# Designing a minibinder against an actinomycete cupin

The surface covered by this binder is mostly loops, with a short stretch of strand, and it mixes acidic side chains with hydrophobic patches. It belongs to a Cupin 2 conserved barrel domain-containing protein from Actinomycetes. All structures and binding effects here are model predictions, so experiments might show something different.

Target sequence: MSERCPADPEIVEDLPIPLAVAGHHQPAPFYLTADMFGGLPVQLAGGELSALVGKPVAAPHTHPVDELYLLVSPNKGGARIEVQLDGRRHELVSPAVMRIPAGSEHCFLTLEAEVGSYCFGVLLGDRL

Starting binder, 92 residues: GKVSKKELKEFLDYLRKHGFKIKRTKRGNYRVYPSGKDAEEKGYPLAQIHAPNLTKRAFRNNIRRLKEVREFMEDPEEVMEYLDRLEKELDQ

Predicted complex (target, then binder):
Amino acid sequence: MSERCPADPEIVEDLPIPLAVAGHHQPAPFYLTADMFGGLPVQLAGGELSALVGKPVAAPHTHPVDELYLLVSPNKGGARIEVQLDGRRHELVSPAVMRIPAGSEHCFLTLEAEVGSYCFGVLLGDRL
Amino acid sequence: GKVSKKELKEFLDYLRKHGFKIKRTKRGNYRVYPSGKDAEEKGYPLAQIHAPNLTKRAFRNNIRRLKEVREFMEDPEEVMEYLDRLEKELDQ
């Protein structure tokens, strides 16, 4: 079995890619960008939450595509976030998924998070 | 459809002429950094272009991402017009 070539088209390494995003206070860590694998209708970003308790990552904002928040943690119940969606408050406890409709104003705030917790934003399109 | 090496070079040269810093990764991809910023101290990329074998669809997606980060450009009017033209050409 030959060793994997560094430019294997089915593999992207050296993740996450920290990219600037309008309206965000810091670069967002992307694990999947829309230009990967010849062009995808999906993007995925999100940072580890334990150092973000009480610290918003972005002001309320919108996307022209649907987004899914996927909240995960090493242990059930290990992360809790507050999501603002069009001015209404929602609380999520890991593991959870929440749909953010295209055009809806949203942001989240980490309330509690054990080390190894993530809120991934899965953008269902090639736009932000 | 694939983007030729010539087409990609012309694009990267255009960005360099307009002050963007382009760094090639060890896997042959390109990271585009804001114009006028010190990439070694504070730089974070605006986009990563996954070449080799760049498709027109992937390249169009790179163009769209760059258009969404105009706030990080020092002199965006000319660059945005260029990106608009490229996006339209890649959509044909």

The binder's second helix lies against target residues Ala34, Asp35, Gly38 and Gly39, and reaches both the target's Leu19–Ala22 stretch and its Asp126–Leu128 tail. Binder loops add contacts around target Val12–Asp14. Every mutation is in the binder, and each mutant is made from and compared with the template, meaning the best design so far.

## Mutant 1

Is Arg65→Met + Glu71→Leu predicted to lose affinity for the target?

Yes, a great deal. In the template's second helix, Arg65 rests on target Leu19 and hydrogen-bonds to the backbone of target Ala20, while Glu71 touches target Ala22. Methionine cannot supply that bond, which may matter, but the mutant has no reliable modelled pose to inspect.

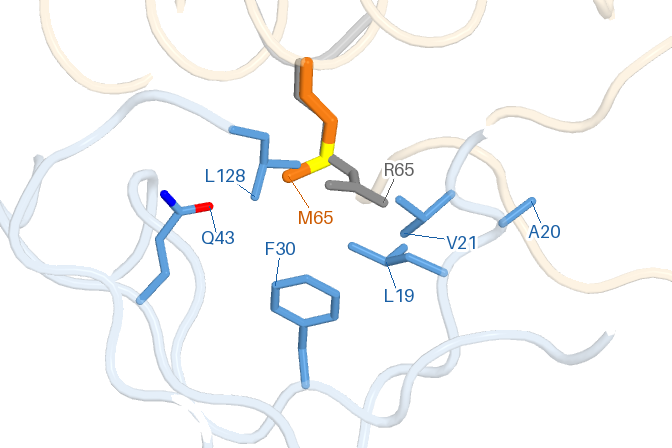
Arg65→Met near target Leu19, Ala20 and Phe30, with the old side chain gray, the new one orange and target residues blue. Dashes in these pictures mark polar contacts in a single prediction; the description keeps to bonds found in a majority of the models.

## Mutant 2

Does Arg27→Tyr + His50→Tyr gain or lose predicted affinity?

Neither; it is about unchanged, and the template stays. Both positions are in loops. Tyr27 trades salt bridges with target Glu13 and Asp14 for contact with target Ala7, but also removes a positive charge from beside target Arg4. Tyr50 loses histidine's hydrogen bonds to target Asp35 yet lies against Val12, Asp35 and Met36 there. Gains and losses may cancel.

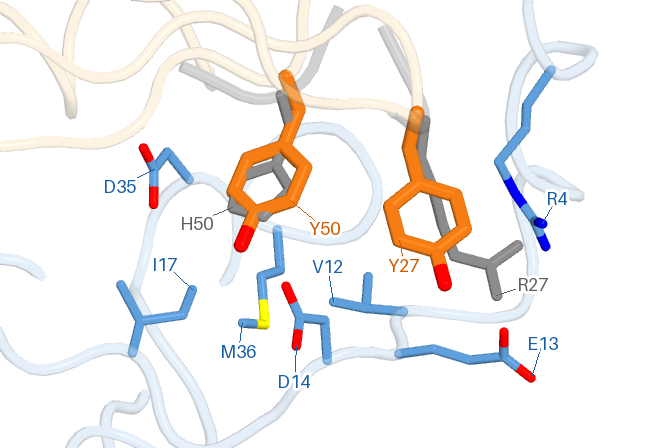
His50→Tyr and Arg27→Tyr with target Arg4, Val12, Glu13, Asp14, Asp35 and Met36.

## Mutant 3

Before anyone orders Arg27→Lys + Arg31→His, is it expected to hurt binding?

Yes, predicted binding suffers. Lys27 keeps the charge but not the salt bridges to target Glu13 and Asp14, perhaps because it lacks arginine's broad guanidinium group. In the second strand, His31 loses arginine's faint contact with target Asp14, Ile17 and Pro18. The binder's Gln48 also leaves target Ile17.

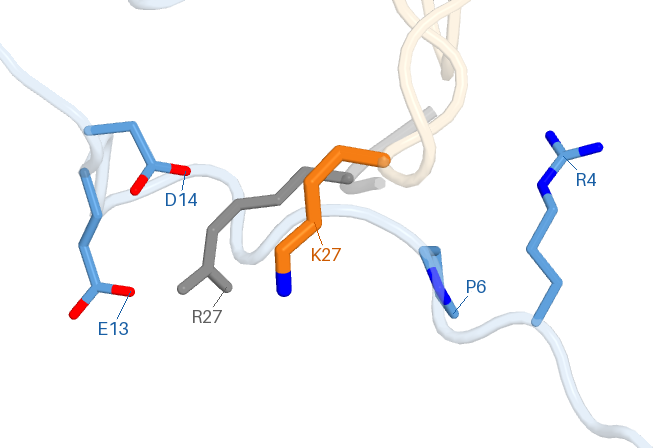
Arg27→Lys beside target Arg4, Glu13 and Asp14.

## Mutant 4

Does Arg65→His + Phe72→Tyr lose affinity in the model?

Yes, predicted affinity falls. His65 keeps the hydrogen bond to target Ala20 but contacts target Leu128 instead of Leu19. Further along the helix, Tyr72 sits on target Ala20 just as phenylalanine does. Arginine's long reach may be what is missing, though the added hydroxyl at 72 could share the blame.

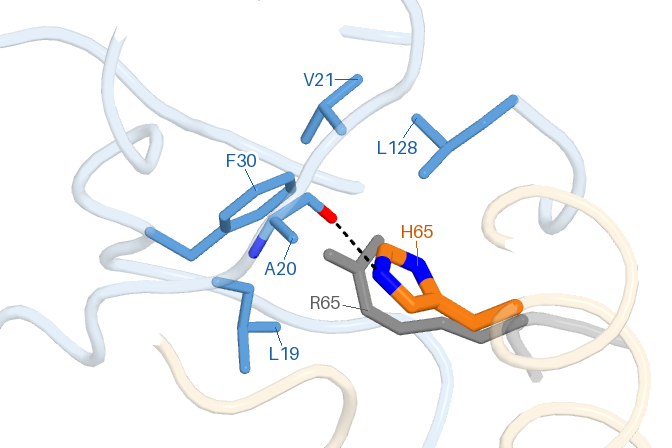
Arg65→His among target Leu19, Ala20, Phe30 and Leu128.

## Mutant 5

Which way does predicted affinity move with Ala58→Leu + Glu68→Ser?

Sharply down. No trustworthy pose emerges, so only the template offers clues. Its helical Ala58 fits against target Asp35 and Gly38, where leucine may be too bulky. Serine is also too short to reproduce the way Glu68 lies along target Arg127 and Leu128.

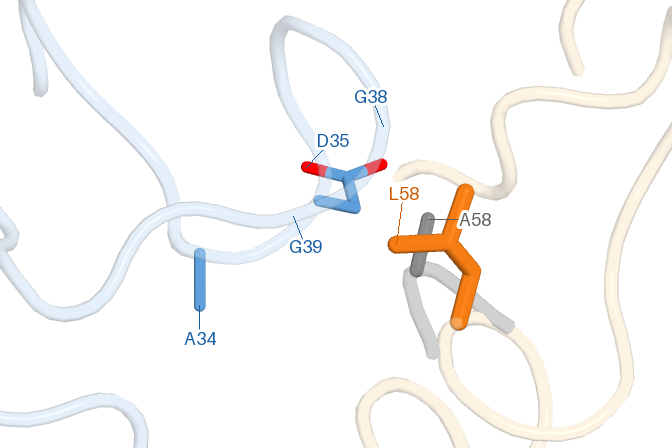
Ala58→Leu facing target Ala34, Asp35, Gly38 and Gly39.

## Mutant 6

Should we expect Thr55→His + Asn61→Ile + Asn62→Gln to hurt binding?

Yes, the predicted damage is severe. Each original side chain makes a hydrogen bond: loop residue Thr55 to the backbone of target Gly38, helical Asn61 to the backbone of target Ala34, and Asn62 to target Asp35. All three vanish, as does the salt bridge from binder Arg60 to target Asp126. This patch appears to need short, precisely placed polar groups.

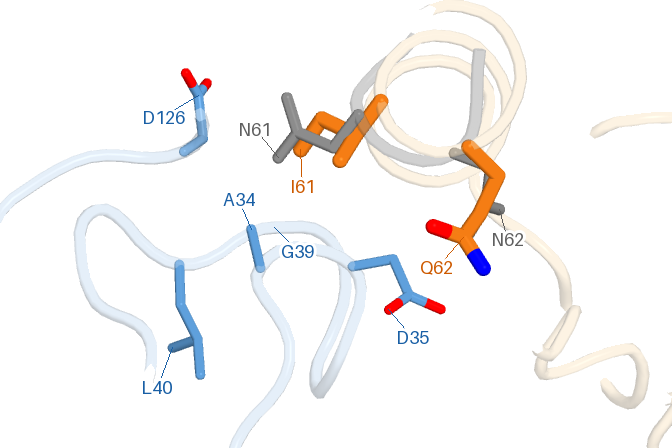
Asn61→Ile and Asn62→Gln near target Ala34, Asp35 and Asp126.

## Mutant 7

Is affinity predicted to fall with Arg31→Ile + Ala58→His + Glu68→Met?

Yes, steeply, and the model cannot place the binder with confidence. Arg31 only grazes the target in the template, while Glu68 hydrogen-bonds to the backbone of target Leu128, which methionine's side chain cannot do. Histidine may also crowd target Asp35 and Gly38, but the three effects cannot be separated.

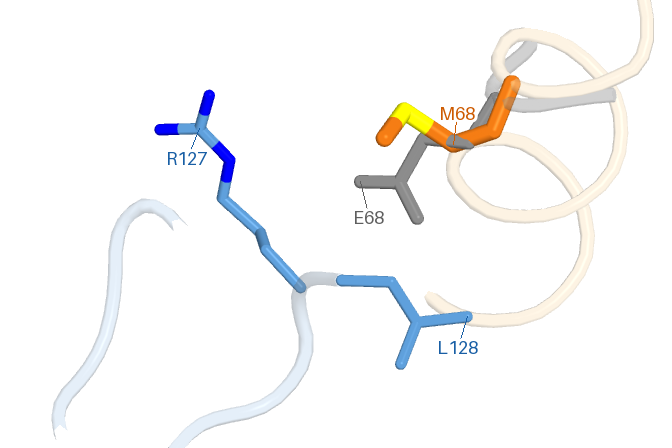
Glu68→Met near target Arg127 and Leu128, with the mutant laid onto the template's pose.

## Mutant 8

Does Lys42→Gly + Pro45→Ala + His50→Phe gain or lose computed affinity?

It gains, and becomes the template. All three positions are in loops, and 42 has no lasting target contact either way. Ala45 gives up proline's packing on target Pro18 and Leu19 but keeps the backbone hydrogen bond with target Ala20. Phe50 exchanges hydrogen bonds to target Asp35 for packing against it, alongside Val12 and Met36. Those two hydrophobic target residues plausibly suit a nonpolar ring, although no mutant tests it alone.

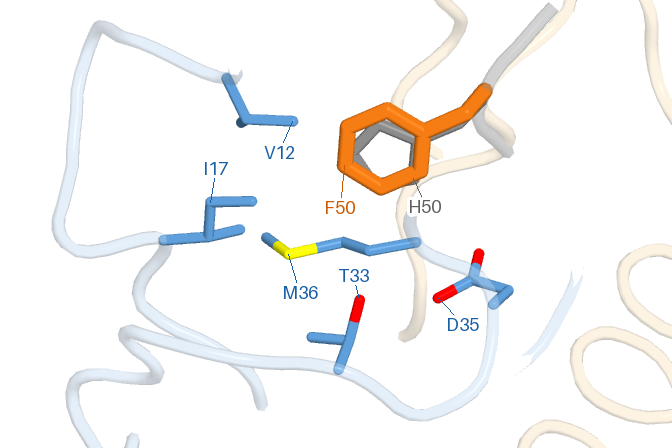
His50→Phe among target Val12, Ile17, Asp35 and Met36.

## Mutant 9

Before ordering Ala45→Tyr + Ile49→Arg + Asn62→His, should we expect weaker binding?

Yes, predicted binding is far weaker, with no dependable pose. Tyrosine might disturb the backbone pairing of position 45 with target Ala20. Arginine puts a charge in the third strand, where Ile49 only brushes target Asp35, and histidine may not reproduce Asn62's hydrogen bond to that aspartate.

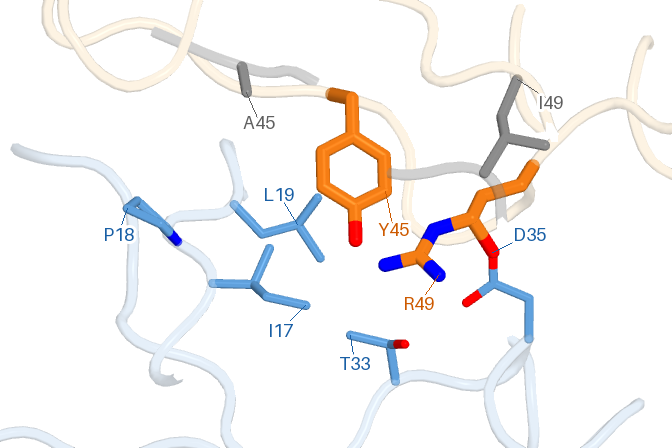
Ala45→Tyr and Ile49→Arg near target Pro18, Leu19 and Asp35.

## Mutant 10

Does Arg57→Leu + Glu68→Ala lose predicted affinity?

No, it gains, and is the new template. Leu57 contacts target Gly39 just as arginine does. Ala68 gives up glutamate's hold on the target's tail and only skims target Ala22 and Leu128, while binder Arg64 now lies against target Arg127 despite their like charges. Alanine may stabilize the helix or let the tail settle, but the contacts do not clearly explain the gain.

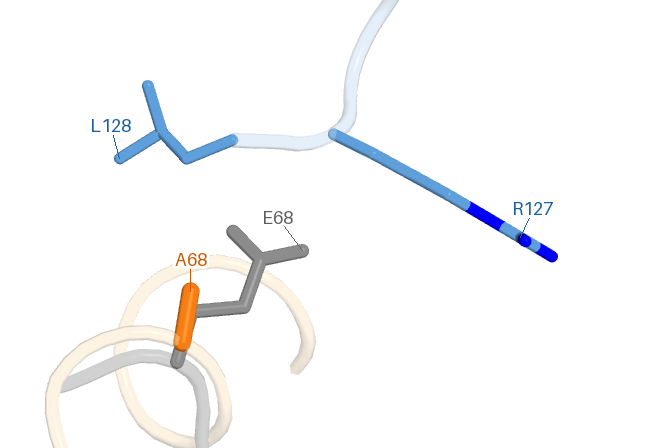
Glu68→Ala beside target Arg127 and Leu128.

## Mutant 11

Is Leu46→Val + Leu57→Arg + Lys67→Leu predicted to gain or lose affinity?

It gains, and all three mutations enter the template. Their own contacts hardly change: strand position 46 grazes target Leu19 and Ala20, the restored Arg57 touches target Gly39, and helical 67 has no steady partner. The benefit seems indirect. Binder Arg65 switches its hydrogen bond from target Ala20 to Gln43, Arg64 adds packing on target Asp126, and Phe72 reaches target Ala22. With Leu57 gone, Ala68 is the only change retained from mutant 10.

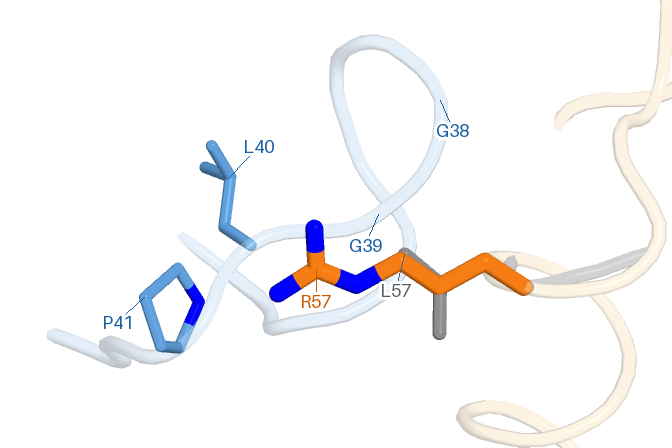
Leu57→Arg near target Gly38, Gly39, Leu40 and Pro41.

## Mutant 12

Would Ile49→Val + Arg60→Met + Arg65→Asn be expected to harm binding?

Yes, predicted binding drops heavily. Val49 stays at the margin, but Met60 loses the salt bridge to target Asp126, and binder Arg64 loses its own too. The template's Arg65 spans target Leu19, Phe30 and Leu128 and bonds to Gln43, whereas asparagine reaches only Leu128. Both lost charge and lost length probably count.

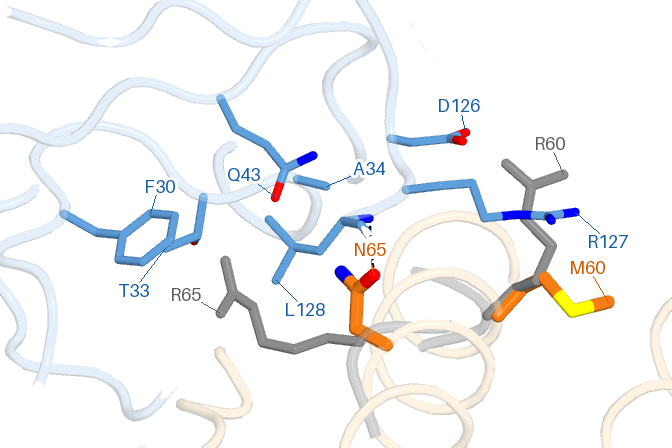
Arg65→Asn and Arg60→Met with target Phe30, Gln43, Asp126 and Leu128.

## Mutant 13

Does the model have Asn61→His + Ala68→Val losing affinity?

Yes, by a wide margin. His61 hydrogen-bonds to the backbone of target Asp126 instead of Ala34, and binder Arg60 loses its salt bridge. Val68 makes less contact with target Leu128 than alanine now does, and its branched side chain suits a helix poorly. As in mutant 6, replacing Asn61 appears to unsettle its neighbors.

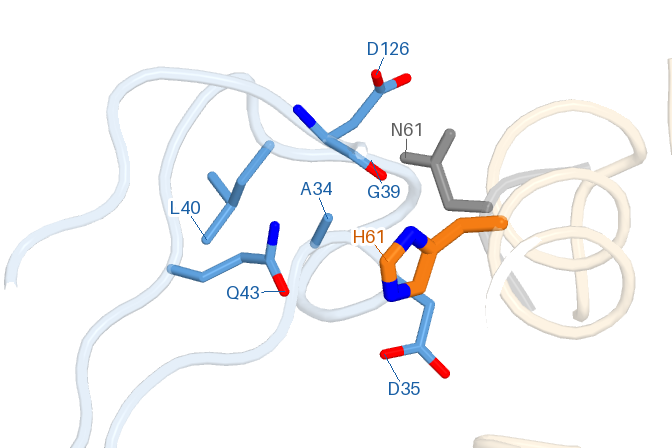
Asn61→His among target Ala34, Asp35 and Asp126.

## Mutant 14

Does predicted affinity rise or fall with Arg31→Lys + Phe50→Leu + Phe72→Arg?

It falls a long way. Leu50 keeps target Asp35 and Met36 but misses Val12 and Ile17, which the template's ring reaches. Phe72 covers target Ala20, Val21 and Ala22, whereas arginine scarcely meets Ala20. Lys31 loses only marginal contacts, so the reduced hydrophobic coverage is the likelier cause.

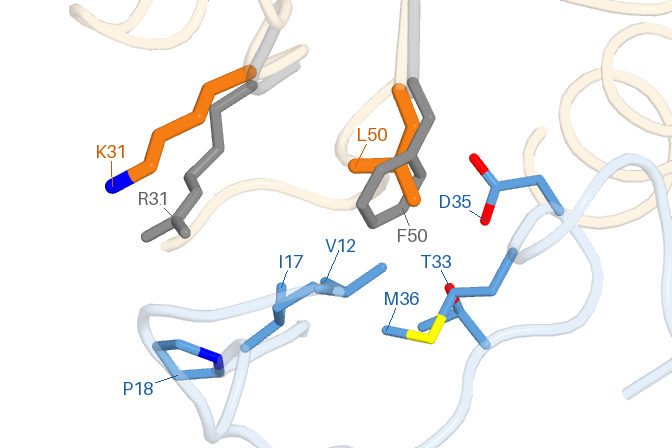
Phe50→Leu and Arg31→Lys near target Val12, Ile17, Pro18 and Met36.

## Mutant 15

Before Ala45→Leu + Ala58→Leu + Ala68→Glu goes on an order sheet, is it predicted to hurt binding?

Yes, badly, despite new contacts. Leu45 rests on target Pro18 and Leu19, and Glu68 forms a salt bridge with target Arg127. However, Leu58 shifts from target Asp35 toward Gly39, binder Thr55 loses its bond to target Gly38, and Phe50 leaves target Ile17. Bulk at 58 may be prying the interface apart.

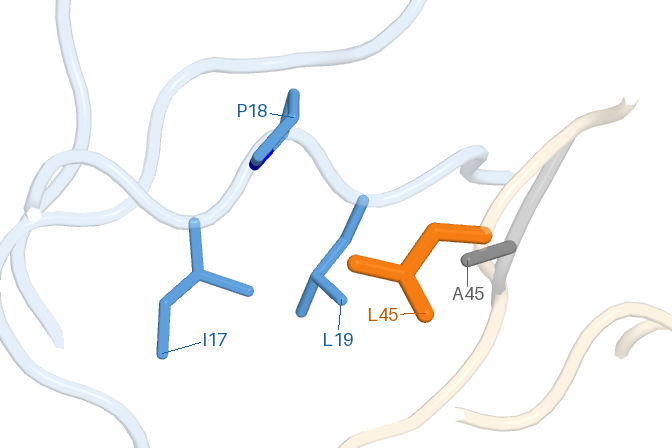
Ala45→Leu beside target Ile17, Pro18 and Leu19.

## Mutant 16

Is Arg27→Tyr + Arg65→Val + Phe72→Tyr expected to lose affinity?

Yes, the predicted loss is large. Tyr27 touches target Arg4 and Asp14 without forming salt bridges. Tyr72 gains a hydrogen bond to the backbone of target Val21 but loses Ala22. Val65 retains only target Leu128. Since Tyr27 is tolerated in mutant 2, suspicion falls more on the helix, especially the shortened side chain at 65.

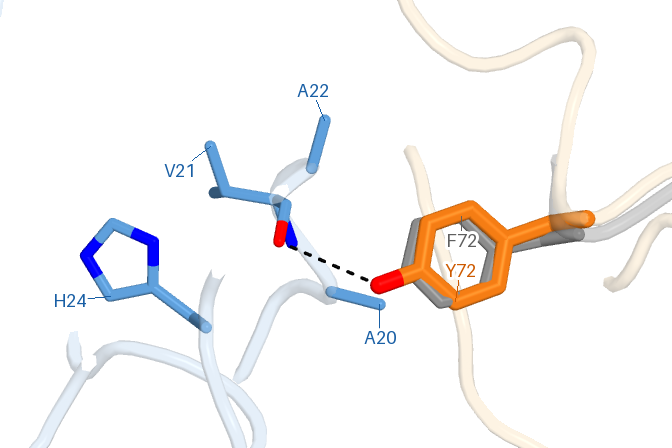
Phe72→Tyr against target Ala20, Val21 and Ala22.

## Mutant 17

Does Tyr44→Leu + Val46→Leu + Ala58→Lys gain or lose affinity in the model?

It loses predicted affinity. Loop residue Leu44 adds target Ala20 to its contact with Pro27, and position 46 stays peripheral. Lys58 finds a salt bridge with target Asp8, but binder Thr55 leaves target Gly38 and Asn61 slips off target Asp35. The longer side chain seems to cost more than its charge earns.

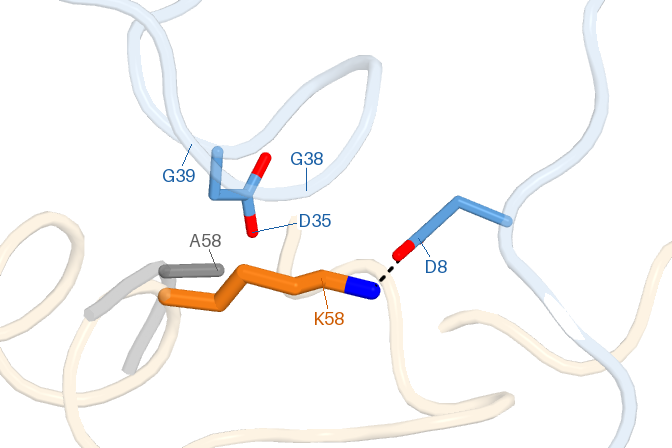
Ala58→Lys with target Asp8, Asp35, Gly38 and Gly39.

## What this target wants from a binder

The best design is mutant 11, which has a confidently modelled interface and far better predicted binding than the start. It carries Lys42→Gly + Pro45→Ala + Leu46→Val + His50→Phe + Lys67→Leu + Glu68→Ala.

Final binder: GKVSKKELKEFLDYLRKHGFKIKRTKRGNYRVYPSGKDAEEGGYAVAQIFAPNLTKRAFRNNIRRLLAVREFMEDPEEVMEYLDRLEKELDQ

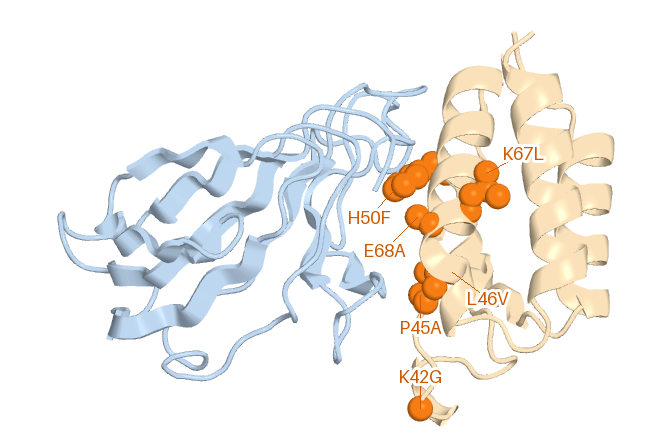
The final complex, with the target pale blue, the binder pale orange and side chains that differ from the start as orange spheres.

Because mutations always come in groups, preferences at single positions remain inferences. The predictions favor short polar side chains at the binder's Thr55, Asn61 and Asn62, hydrogen-bonding to target Gly38, Ala34 and Asp35, with a small Ala58 among them. They favor arginine at 60 and 64 for target Asp126, and at 65 to span target Leu19, Phe30, Gln43 and Leu128. Arg27 pairs with target Glu13 and Asp14 but looks less essential.

For the hydrophobic patches, they favor phenylalanine at 50, against target Val12, Ile17 and Met36, and at 72, over target Ala20–Ala22. Alanine suits 45, where the backbone does the bonding, and 68, beside the target's tail.

The predictions argue against enlarging Ala58, replacing either asparagine or Arg65, and trading away the rings at 50 and 72. A new salt bridge is a poor bargain here when it comes with the loss of the hydrogen bond to target Gly38.